The target is the protein with UniProt accession Q9LSS7: MGNTSDDDKILSYEDVVLRRSDLDILNGPIFLNDRVIEFYLSFLSTVHSSTTISLIPPSIAFWISNCPDTEYLKDFMKPLNLRDKDLLILPVNDNSNVEVAEGGLHWSLLVYYKEANTFVHHDSYMGVNRWSAKQLFKAVSPFVSNGDASYKECTDTPQQKNGYDCGVFLLATARVICEWFSSGGMKNRDELWFANVKETVPDLVNHLREEILALIKKLMSESVSK

The starting antibody Fv (chains numbered sequentially, heavy residues prefixed H:, light residues L:, target residues unprefixed): VH: QVQLQESGPGLVKPSQTLSLTCSFSGFSLSTSGVGVGWIRQPSGKGLEWLAYIYWDDDKYYNPSLKSRLTISKDTSKNQVSLKITSVTAADTAVYFCARYPASTFDYWGQGTLVTVSS VL: DIQMTQSTSSLSASVGDRVTITCRASQRISNYLSWYQQKPGKAVKLLIYYASSLQSGVPSRFSGSGSGTDYTLTISSLQQEDFATYFCQQSYSTPYTFGQGTKLEIK

The two are predicted to dock like this:
């Protein structure tokens, strides 16, 4: 079996290094890994370049929810300036092993919106990530509020129709929410982005893998030219 | 509380169309993420998935039976219907409908026996 | 299509026994695996979803485990009401396929 490494680096984008196997993941009906998720969240951060939006990388979100030391967590969180953010996008994974950077099998999305002082959990396989999302909520809430933020499970979240697209649902939902926020945000405190997510995400998830793959290929071409 | 109930003809003659209705309460197909599916079980045999329909009218059929199956919904009546054309004795089974969030069948009906016989 | 195989079609056991029922998928299904209980004359009951998550109202003597292609339902101390046929089902990819069932007979 040897070290045949067809897994060469193909692109460096921000702090993310993508490999050949990440293209295979996007082409196939298989589970998205944390590298693809981090890449696209970094891309959304570039597209929605606002000082009031923060899209948290998967590894950072995992570390925050599993940090055992309150004082170390405070030092870690300080440079993130989360209190200054109006919108936080936080990926959730069901991995509980702090020694493994990638690990869990199910992705979902936790979103904080300051104007509503509310965390909303979007899970495309309802119930699976409830515990993990609550852990992340408890860890982050003191750094965006005085511990008084509300937590909501969104029961209208579009549900996945297979076992491998949870990461695609996470990214599609994040994109729709970022677009909603950039278009002006809250119109109705009971509705927020929920109608936009419900109406847009089911169709978007059918095409998003192809869009991400095309984006990676475009960026690879631009990297060589420069 | 979530409940589903199948209704069907009981007896159908070969070559005719079998029509089944699933009536349900405690949830609605107007809600994102919910679907209803049909599963059948011939006497003494395993479970065979037939079709699903989602809240957004997206439909999936078992490929081995697809040419004979039609699934539809009436959201206002809380009903899902299945038709099977050109039935034979091989279609004799207990037919179940079931609700599924995320493709897990969390609530099932009691089943209705359909016999195909002359 | 993903084929689900339950290698044992029938099991005999006594009340109080620990019983293990296995299920193998023809490919990796990322824990998108459910277990169902079917009793004669009763609606089919969901026991376990996402390989190991216990459905509300299901006794804690039922547990699920496994990953990848190999999954297990365990009944830790068999009760008389556990006489039934048990099916696994994958929800990873359509068509959502079932194992052929394992009939548990109580002696």
């Amino acid at each position: 079996m040897g070290n045949t490494s067809d897994d060469d680096k193909i692109l460096s984008y921000e702090d993310v290094v993508l490999r050949r196997s990440d293209l295979d993941i996007l082409n196939g009906p298989i589970f998205l890994n944390d590298r693809v998720i981090e890449f696209y969240l970094s891309f959304l951060s570039t597209v929605h370049s606002s000082t009031t939006i923060s899209l948290i990388p998967p590894s950072i979100a995992f570390w925050i929810s599993n940090c055992p030391d309150t004082e170390y967590l405070k030092d870690f969180m300080k440079p993130l300036n989360l209190r200054d953010k109006d919108l936080l996008i936080l990926p959730v994974n069901d991995n509980s092993n702090v020694e493994v950077a990638e690990g869990g099998l199910h992705w979902s999305l936790l979103v904080y919106y300051k104007e509503a002082n509310t965390f909303v959990h979007h899970d495309s396989y309802m119930g699976v990530n409830r515990w993990s999302a609550k852990q992340l909520f408890k860890a982050v809430s003191p750094f965006v509020s005085n511990g008084d933020a509300s937590y909501k499970e969104c029961t209208d979240t579009p549900q996945q129709k297979n076992g491998y697209d949870c990461g695609v649902f996470l990214l599609a939902t994040a994109r729709v929410i970022c677009e909603w926020f950039s278009s002006g945000g809250m119109k109705n405190r009971d509705e927020l982005w929920f109608a936009n997510v419900k109406e847009t995400v089911p169709d978007l998830v059918n095409h998003l893998r192809e869009e991400i793959l095309a984006l990676i290929k475009k960026l690879m071409s631009e990297s060589v030219s420069k | 509380q979530v409940q589903l109930q199948e209704s069907g003809p009981g007896l159908v003659k070969p070559s005719q169309t079998l029509s089944l209705t699933c009536s349900f309460s405690g949830f609605s197909l107007s809600t994102s993420g919910v679907g209803v599916g049909w599963i059948r079980q011939p006497s003494g045999k395993g479970l065979e998935w037939l079709a699903y329909i989602y809240w957004d009218d997206d439909k999936y059929y078992n490929p081995s039976l697809k040419s004979r199956l039609t699934i539809s919904k009436d959201t206002s009546k809380n009903q899902v219907s299945l038709k099977i054309t050109s039935v034979t004795a091989a279609d004799t089974a207990v037919y179940f409908c079931a609700r599924y969030p995320a493709s897990t069948f969390d609530y099932w009906g009691q089943g209705t026996l359909v016999t195909v016989s002359s | 299509d993903i084929q689900m195989t339950q290698s044992t079609s029938s099991l005999s056991a006594s009340v109080g026994d620990r019983v293990t029922i296995t299920c193998r998928a023809s490919q990796r299904i990322s824990n998108y695996l459910s277990w169902y209980q079917q009793k004669p004359g009763k609606a089919v009951k969901l026991l376990i979803y996402y390989a190991s998550s216990l459905q509300s109202g299901v006794p804690s003597r039922f547990s699920g485990s496994g990953s990848g292609t190999d999954y297990t339902l365990t009944i830790s101390s068999l009760q008389q009401e556990d006489f039934a046929t048990y099916f696994c089902q994958q929800s990873y990819s359509t068509p959502y396929t079932f194992g052929q069932g394992t009939k548990l007979e109580i002696k």

All structures and changes in binding described here are computed predictions, and none has been measured.

## Variant 1: H:A102I + L:N31F + L:S91Q

Larger side chains go into CDR-H3, CDR-L1 and CDR-L3. The model cannot place the starting antibody reliably, so the old residues have no contacts to describe. The variant is no more likely to bind, by the model. Its placement is also uncertain, and the starting design remains the template, the best design so far.

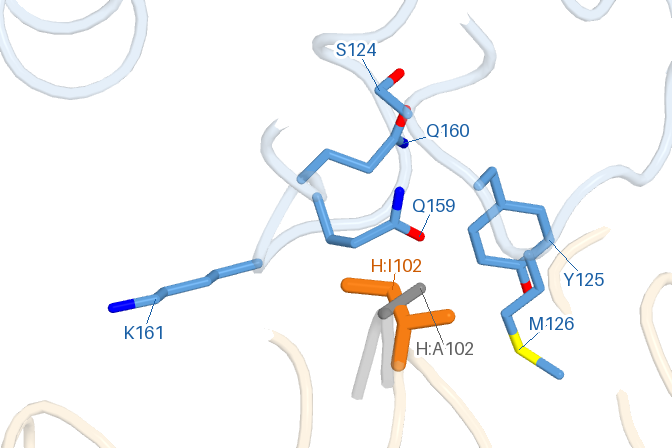
H:A102I near target Y125, M126 and Q159, with the old side chain gray, the new one orange and the target's residues blue. In every panel, a dashed line is a polar contact in that particular model; the text follows the consensus of the predictions, so the two can differ.

## Variant 2: H:S32Y + H:Y60S

CDR-H1 gains an aromatic ring and CDR-H2 loses one, at positions with no established partners. The modelled interaction stays just as poor. There is still no dependable complex to interpret, and the template stands.

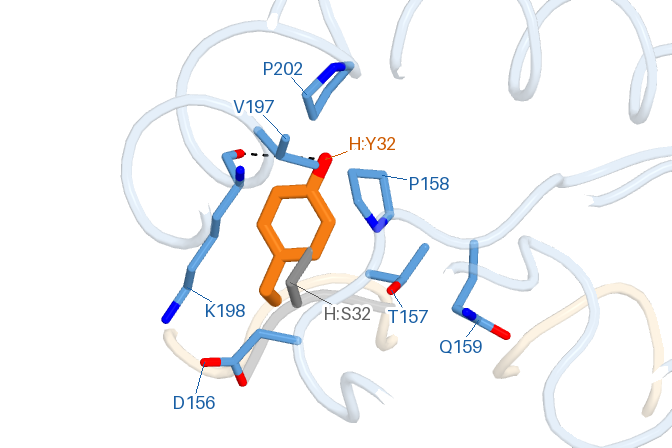
H:S32Y with target D156 to Q159, K198 and P202.

## Variant 3: H:D56Y + H:Y60S

Within CDR-H2, an acid becomes tyrosine and a tyrosine becomes serine. Neither old residue has a known contact. Predicted binding is as poor as before. The antibody again finds no settled position, so the pair is set aside.

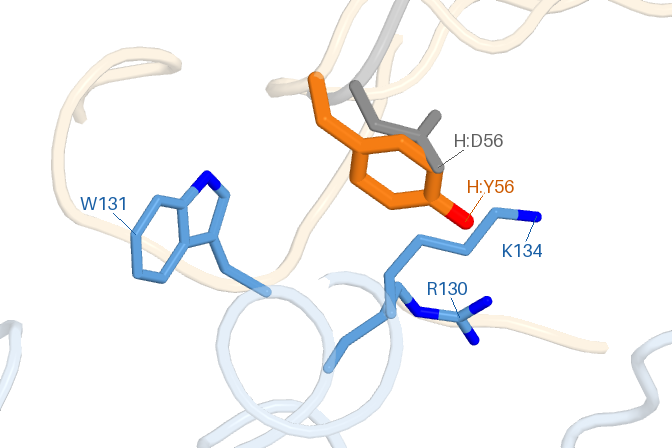
H:D56Y with target R130, W131 and K134, the old binder superimposed on the new pose.

## Variant 4: H:Y60S + L:S30T + L:T94D

The same ring removal now comes with an extra methyl group in CDR-L1 and an acid in CDR-L3, again with no prior contacts to go on. The modelled interaction gets far stronger, and this variant becomes the template.

The antibody now has a defined position, yet L:T30 only grazes G104 and G163, while H:S60 and L:D94 make no lasting contact. These contacts do not explain the gain, and no single mutation can be credited. H:Y60S was not enough in either earlier pairing.

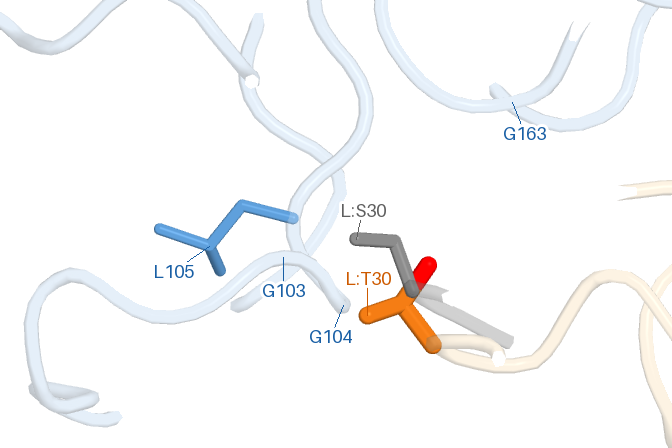
L:S30T beside target G103, G104, L105 and G163.

## Variant 5: L:N31K

In CDR-L1, an asparagine that brushes G104 becomes lysine. The mutation is expected to enhance affinity slightly and is carried forward. L:K31 forms a salt bridge with the target's D94, which suggests that a longer, positively charged side chain helps by reaching this acid.

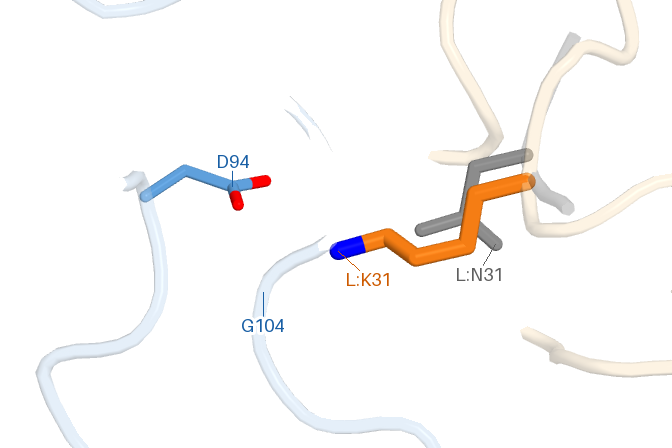
L:N31K with target D94 and G104.

## Variant 6: H:P101H

Histidine replaces a CDR-H3 proline that rests against M126. The modelled interface deteriorates slightly, so proline stays.

The histidine lies against Q159 instead. H:Y100 gains a hydrogen bond to the K161 backbone, H:A102 meets M126, and H:S103 meets N162. The light chain, however, loses the L:K31 salt bridge, the L:Y49 hydrogen bond to the M126 backbone, and L:Y50 packing against target D94. Removing the rigid proline may shift the fit, costing the light chain a little more than the heavy chain gains.

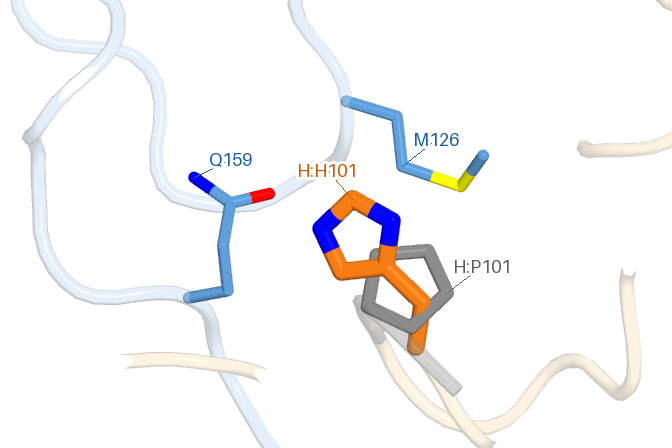
H:P101H with target M126 and Q159.

## Variant 7: H:S103E

This CDR-H3 serine, in light contact with Y125, Q160, K161 and N162, becomes glutamate. By the model, the variant is far less likely to bind, and it is dropped. The antibody can no longer be placed reliably. Although K161 might seem a partner for an acid, the site probably lacks room to bury a long, charged side chain.

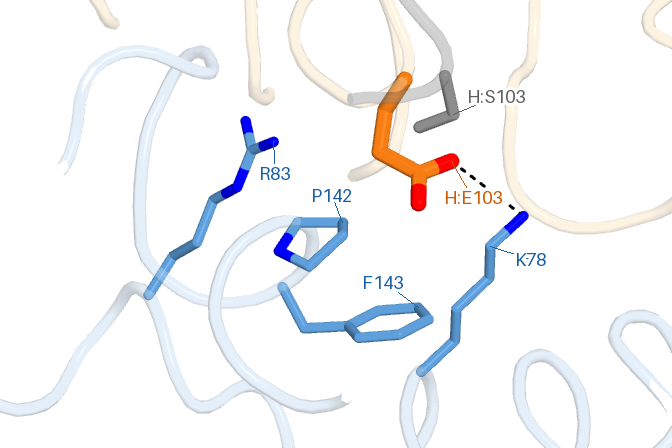
H:S103E with target K78, R83, P142 and F143, the old binder superimposed on the new pose.

## Variant 8: L:D94T

The CDR-L3 aspartate, which has no stable target partner, reverts to threonine. The modelled interface improves greatly, and the reversion enters the template.

L:T94 makes no lasting contact either, but the heavy chain's contacts rearrange. The H:T31 backbone hydrogen-bonds to K198, and H:Y52 and H:Y100 settle against K161. Lost are the H:D56 salt bridge to K161 and the packing of H:S32 against K198 and H:W55 against P202. The effect seems indirect, perhaps through how CDR-L3 sits against the heavy chain. A successful combination, such as variant 4, can thus contain a mutation that is better undone.

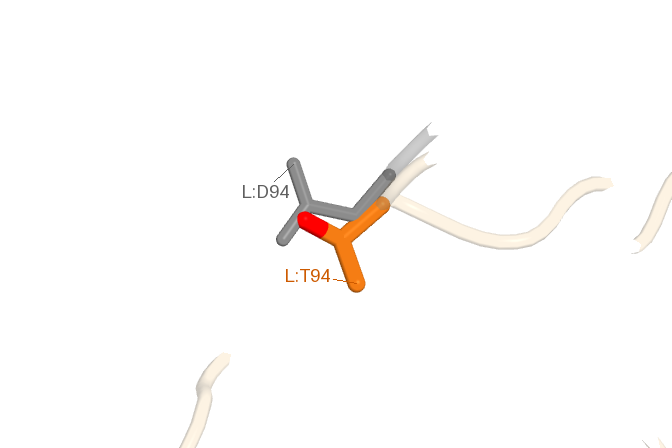
L:D94T, with no target residue near enough to draw.

## Variant 9: H:G33S + L:S93N

H:G33 in CDR-H1 has no persistent contact, and L:S93 in CDR-L3 only skims Y164. With both replaced, expected affinity is about the same, and the template is kept.

H:S33 packs against D156 and hydrogen-bonds with it, while L:N93 grazes N162 and Y164. L:S67 gains contacts with V100 and the E102 backbone, but the bond from H:T31 to K198 disappears. The new polar contacts may only repay that loss and the cost of displacing water.

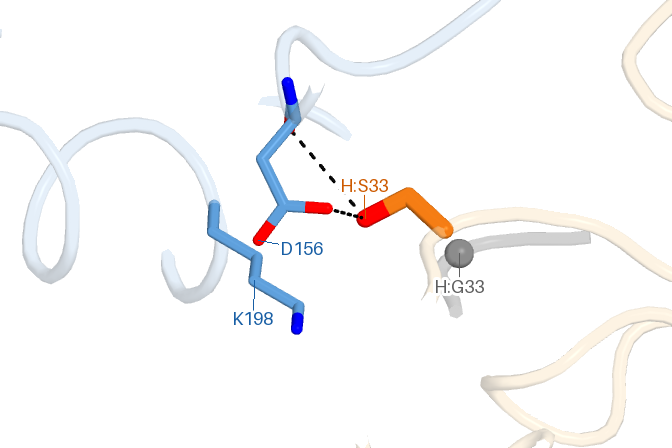
H:G33S with target D156 and K198.

## Variant 10: H:S32N + L:S93N

Asparagine replaces both H:S32, which has no regular partner, and L:S93, at the edge of Y164. The modelled interaction probably gets weaker, and neither mutation is adopted.

H:N32 makes only glancing contact with T155, D156 and K198, as does L:N93 with N162 and Y164. The H:S30 backbone gains a hydrogen bond to K198, and H:A102 packs against Q159. These contacts offer no clear reason for a decline.

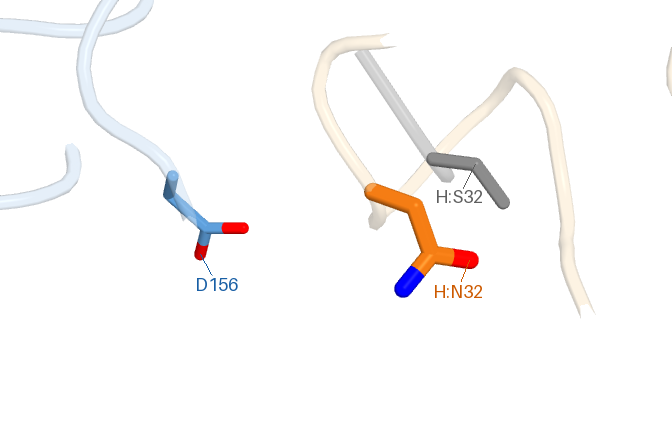
H:S32N beside target D156.

## Variant 11: L:K31N + L:S93N

L:K31, which in the current template no longer holds its salt bridge, reverts to asparagine, and L:S93 near Y164 changes again. The modelled interaction is essentially unchanged, so the template stays. L:N31 rests against L105, and L:N93 remains peripheral. The earlier advantage of lysine may have depended on the arrangement before variant 8.

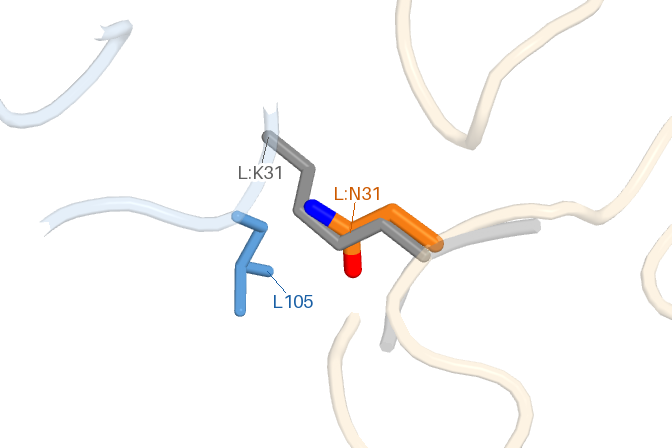
L:K31N beside target L105.

## Variant 12: H:G33S + L:K31T + L:S93N

The mutations of variant 9 are joined by a threonine in CDR-L1. Of the old residues, only L:S93 reaches the target, faintly, at Y164. This variant is about as likely to bind as the template, by the model, and is not retained.

H:S33 again hydrogen-bonds to D156 while H:T31 loses K198, apparently an even trade. L:N93 skims N162 and Y164, and L:T31 finds no stable partner, suggesting that both positions are tolerant.

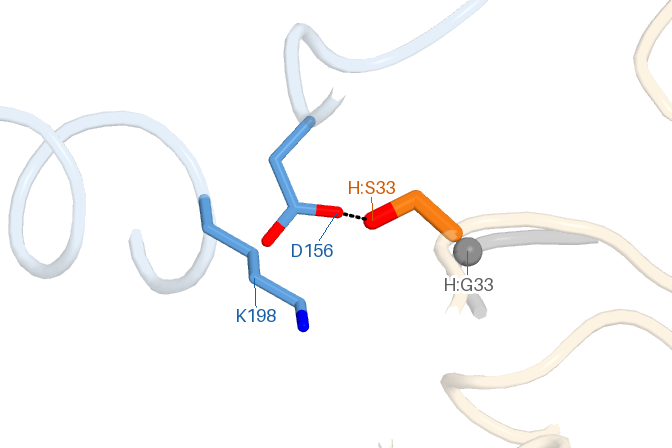
H:G33S alongside target D156 and K198.

## Variant 13: L:S34A + L:T94E

CDR-L1 loses a hydroxyl and CDR-L3 gains an acid, at positions without lasting target contact. A slight enhancement of affinity is expected, and both mutations join the template.

Neither new residue engages the target directly. In CDR-H3, however, H:A102 gains a backbone hydrogen bond to Y125 and packs against Q159, while H:T104 exchanges packing against M126 for a hydrogen bond to Y125. The loop may be better seated, though either mutation could be responsible. Since glutamate is accepted here, charge alone is unlikely to explain the cost of L:D94.

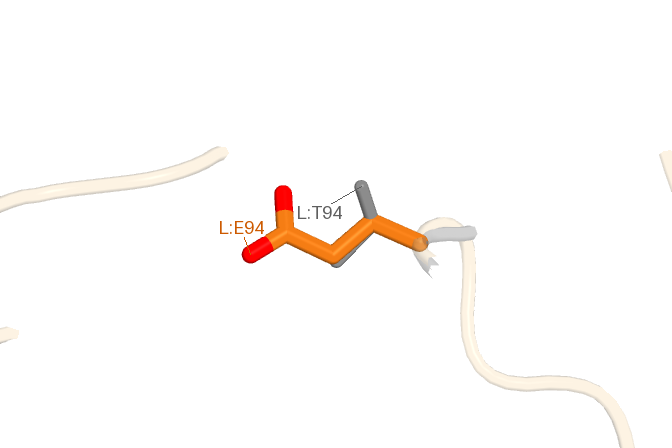
L:T94E, with no target residue within drawing range.

## Variant 14: H:A102Q

Glutamine replaces the CDR-H3 alanine that nestles among Y125, M126 and Q159 and bonds to Y125 through its backbone. The modelled interaction gets far weaker, and alanine is kept. No reliable placement survives, probably because the longer polar side chain cannot fit this snug site.

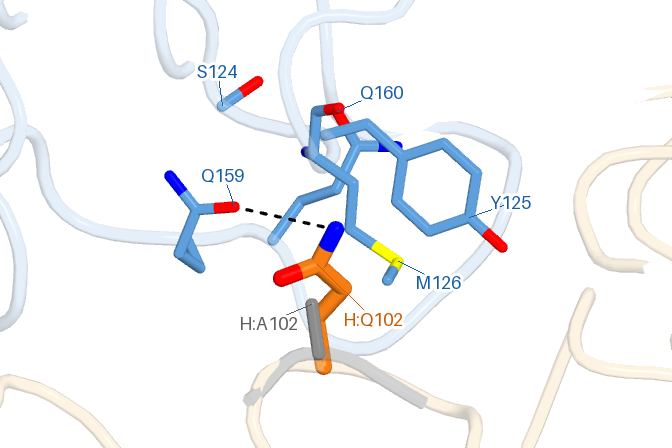
H:A102Q among target S124, Y125, M126, Q159 and Q160.

## What the target wants

The best design is variant 13, carrying H:Y60S + L:S30T + L:N31K + L:S34A + L:T94E and predicted to bind far better than the start: VH: QVQLQESGPGLVKPSQTLSLTCSFSGFSLSTSGVGVGWIRQPSGKGLEWLAYIYWDDDKSYNPSLKSRLTISKDTSKNQVSLKITSVTAADTAVYFCARYPASTFDYWGQGTLVTVSS VL: DIQMTQSTSSLSASVGDRVTITCRASQRITKYLAWYQQKPGKAVKLLIYYASSLQSGVPSRFSGSGSGTDYTLTISSLQQEDFATYFCQQSYSEPYTFGQGTKLEIK

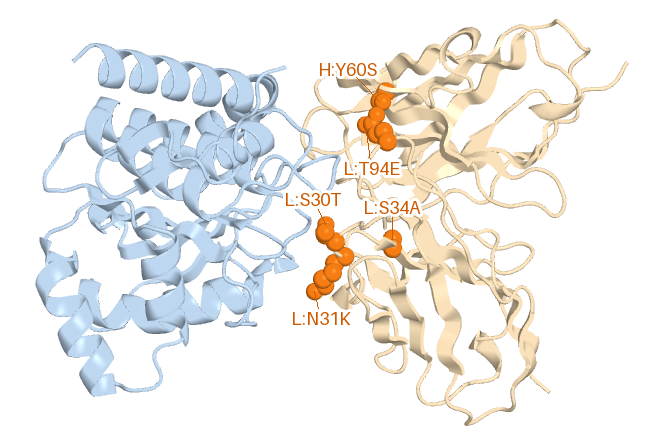
The final complex, with the target pale blue, the binder pale orange and side chains that differ from the start as orange spheres.

The predictions favor a compact CDR-H3 against Y125, M126 and Q159. H:P101 and H:A102 supply close packing, while the small hydroxyl residues H:S103 and H:T104, with L:S91, hydrogen-bond to Y125.

Aromatic residues surround this center in the model, although none was tested by mutation. H:Y52, H:Y54 and H:Y100 flank K161, which pairs with the acid H:D58 and bonds through its backbone to L:Y96. H:W55 and the H:T31 backbone hold K198. L:Y32, L:Y49 and L:Y50 together cover Y125, M126 and V128, with hydrogen bonds reaching H106, Q160 and target D94, while L:Y92 lies against G163 and Y164.

The predictions disfavor long polar or charged replacements for H:A102 and H:S103, aspartate at light-chain position 94 and, mildly, histidine for H:P101. Added hydrogen bonds to D156 bring no net predicted benefit. What the model favors is keeping the central contacts and adjusting supporting positions that touch the target little or not at all.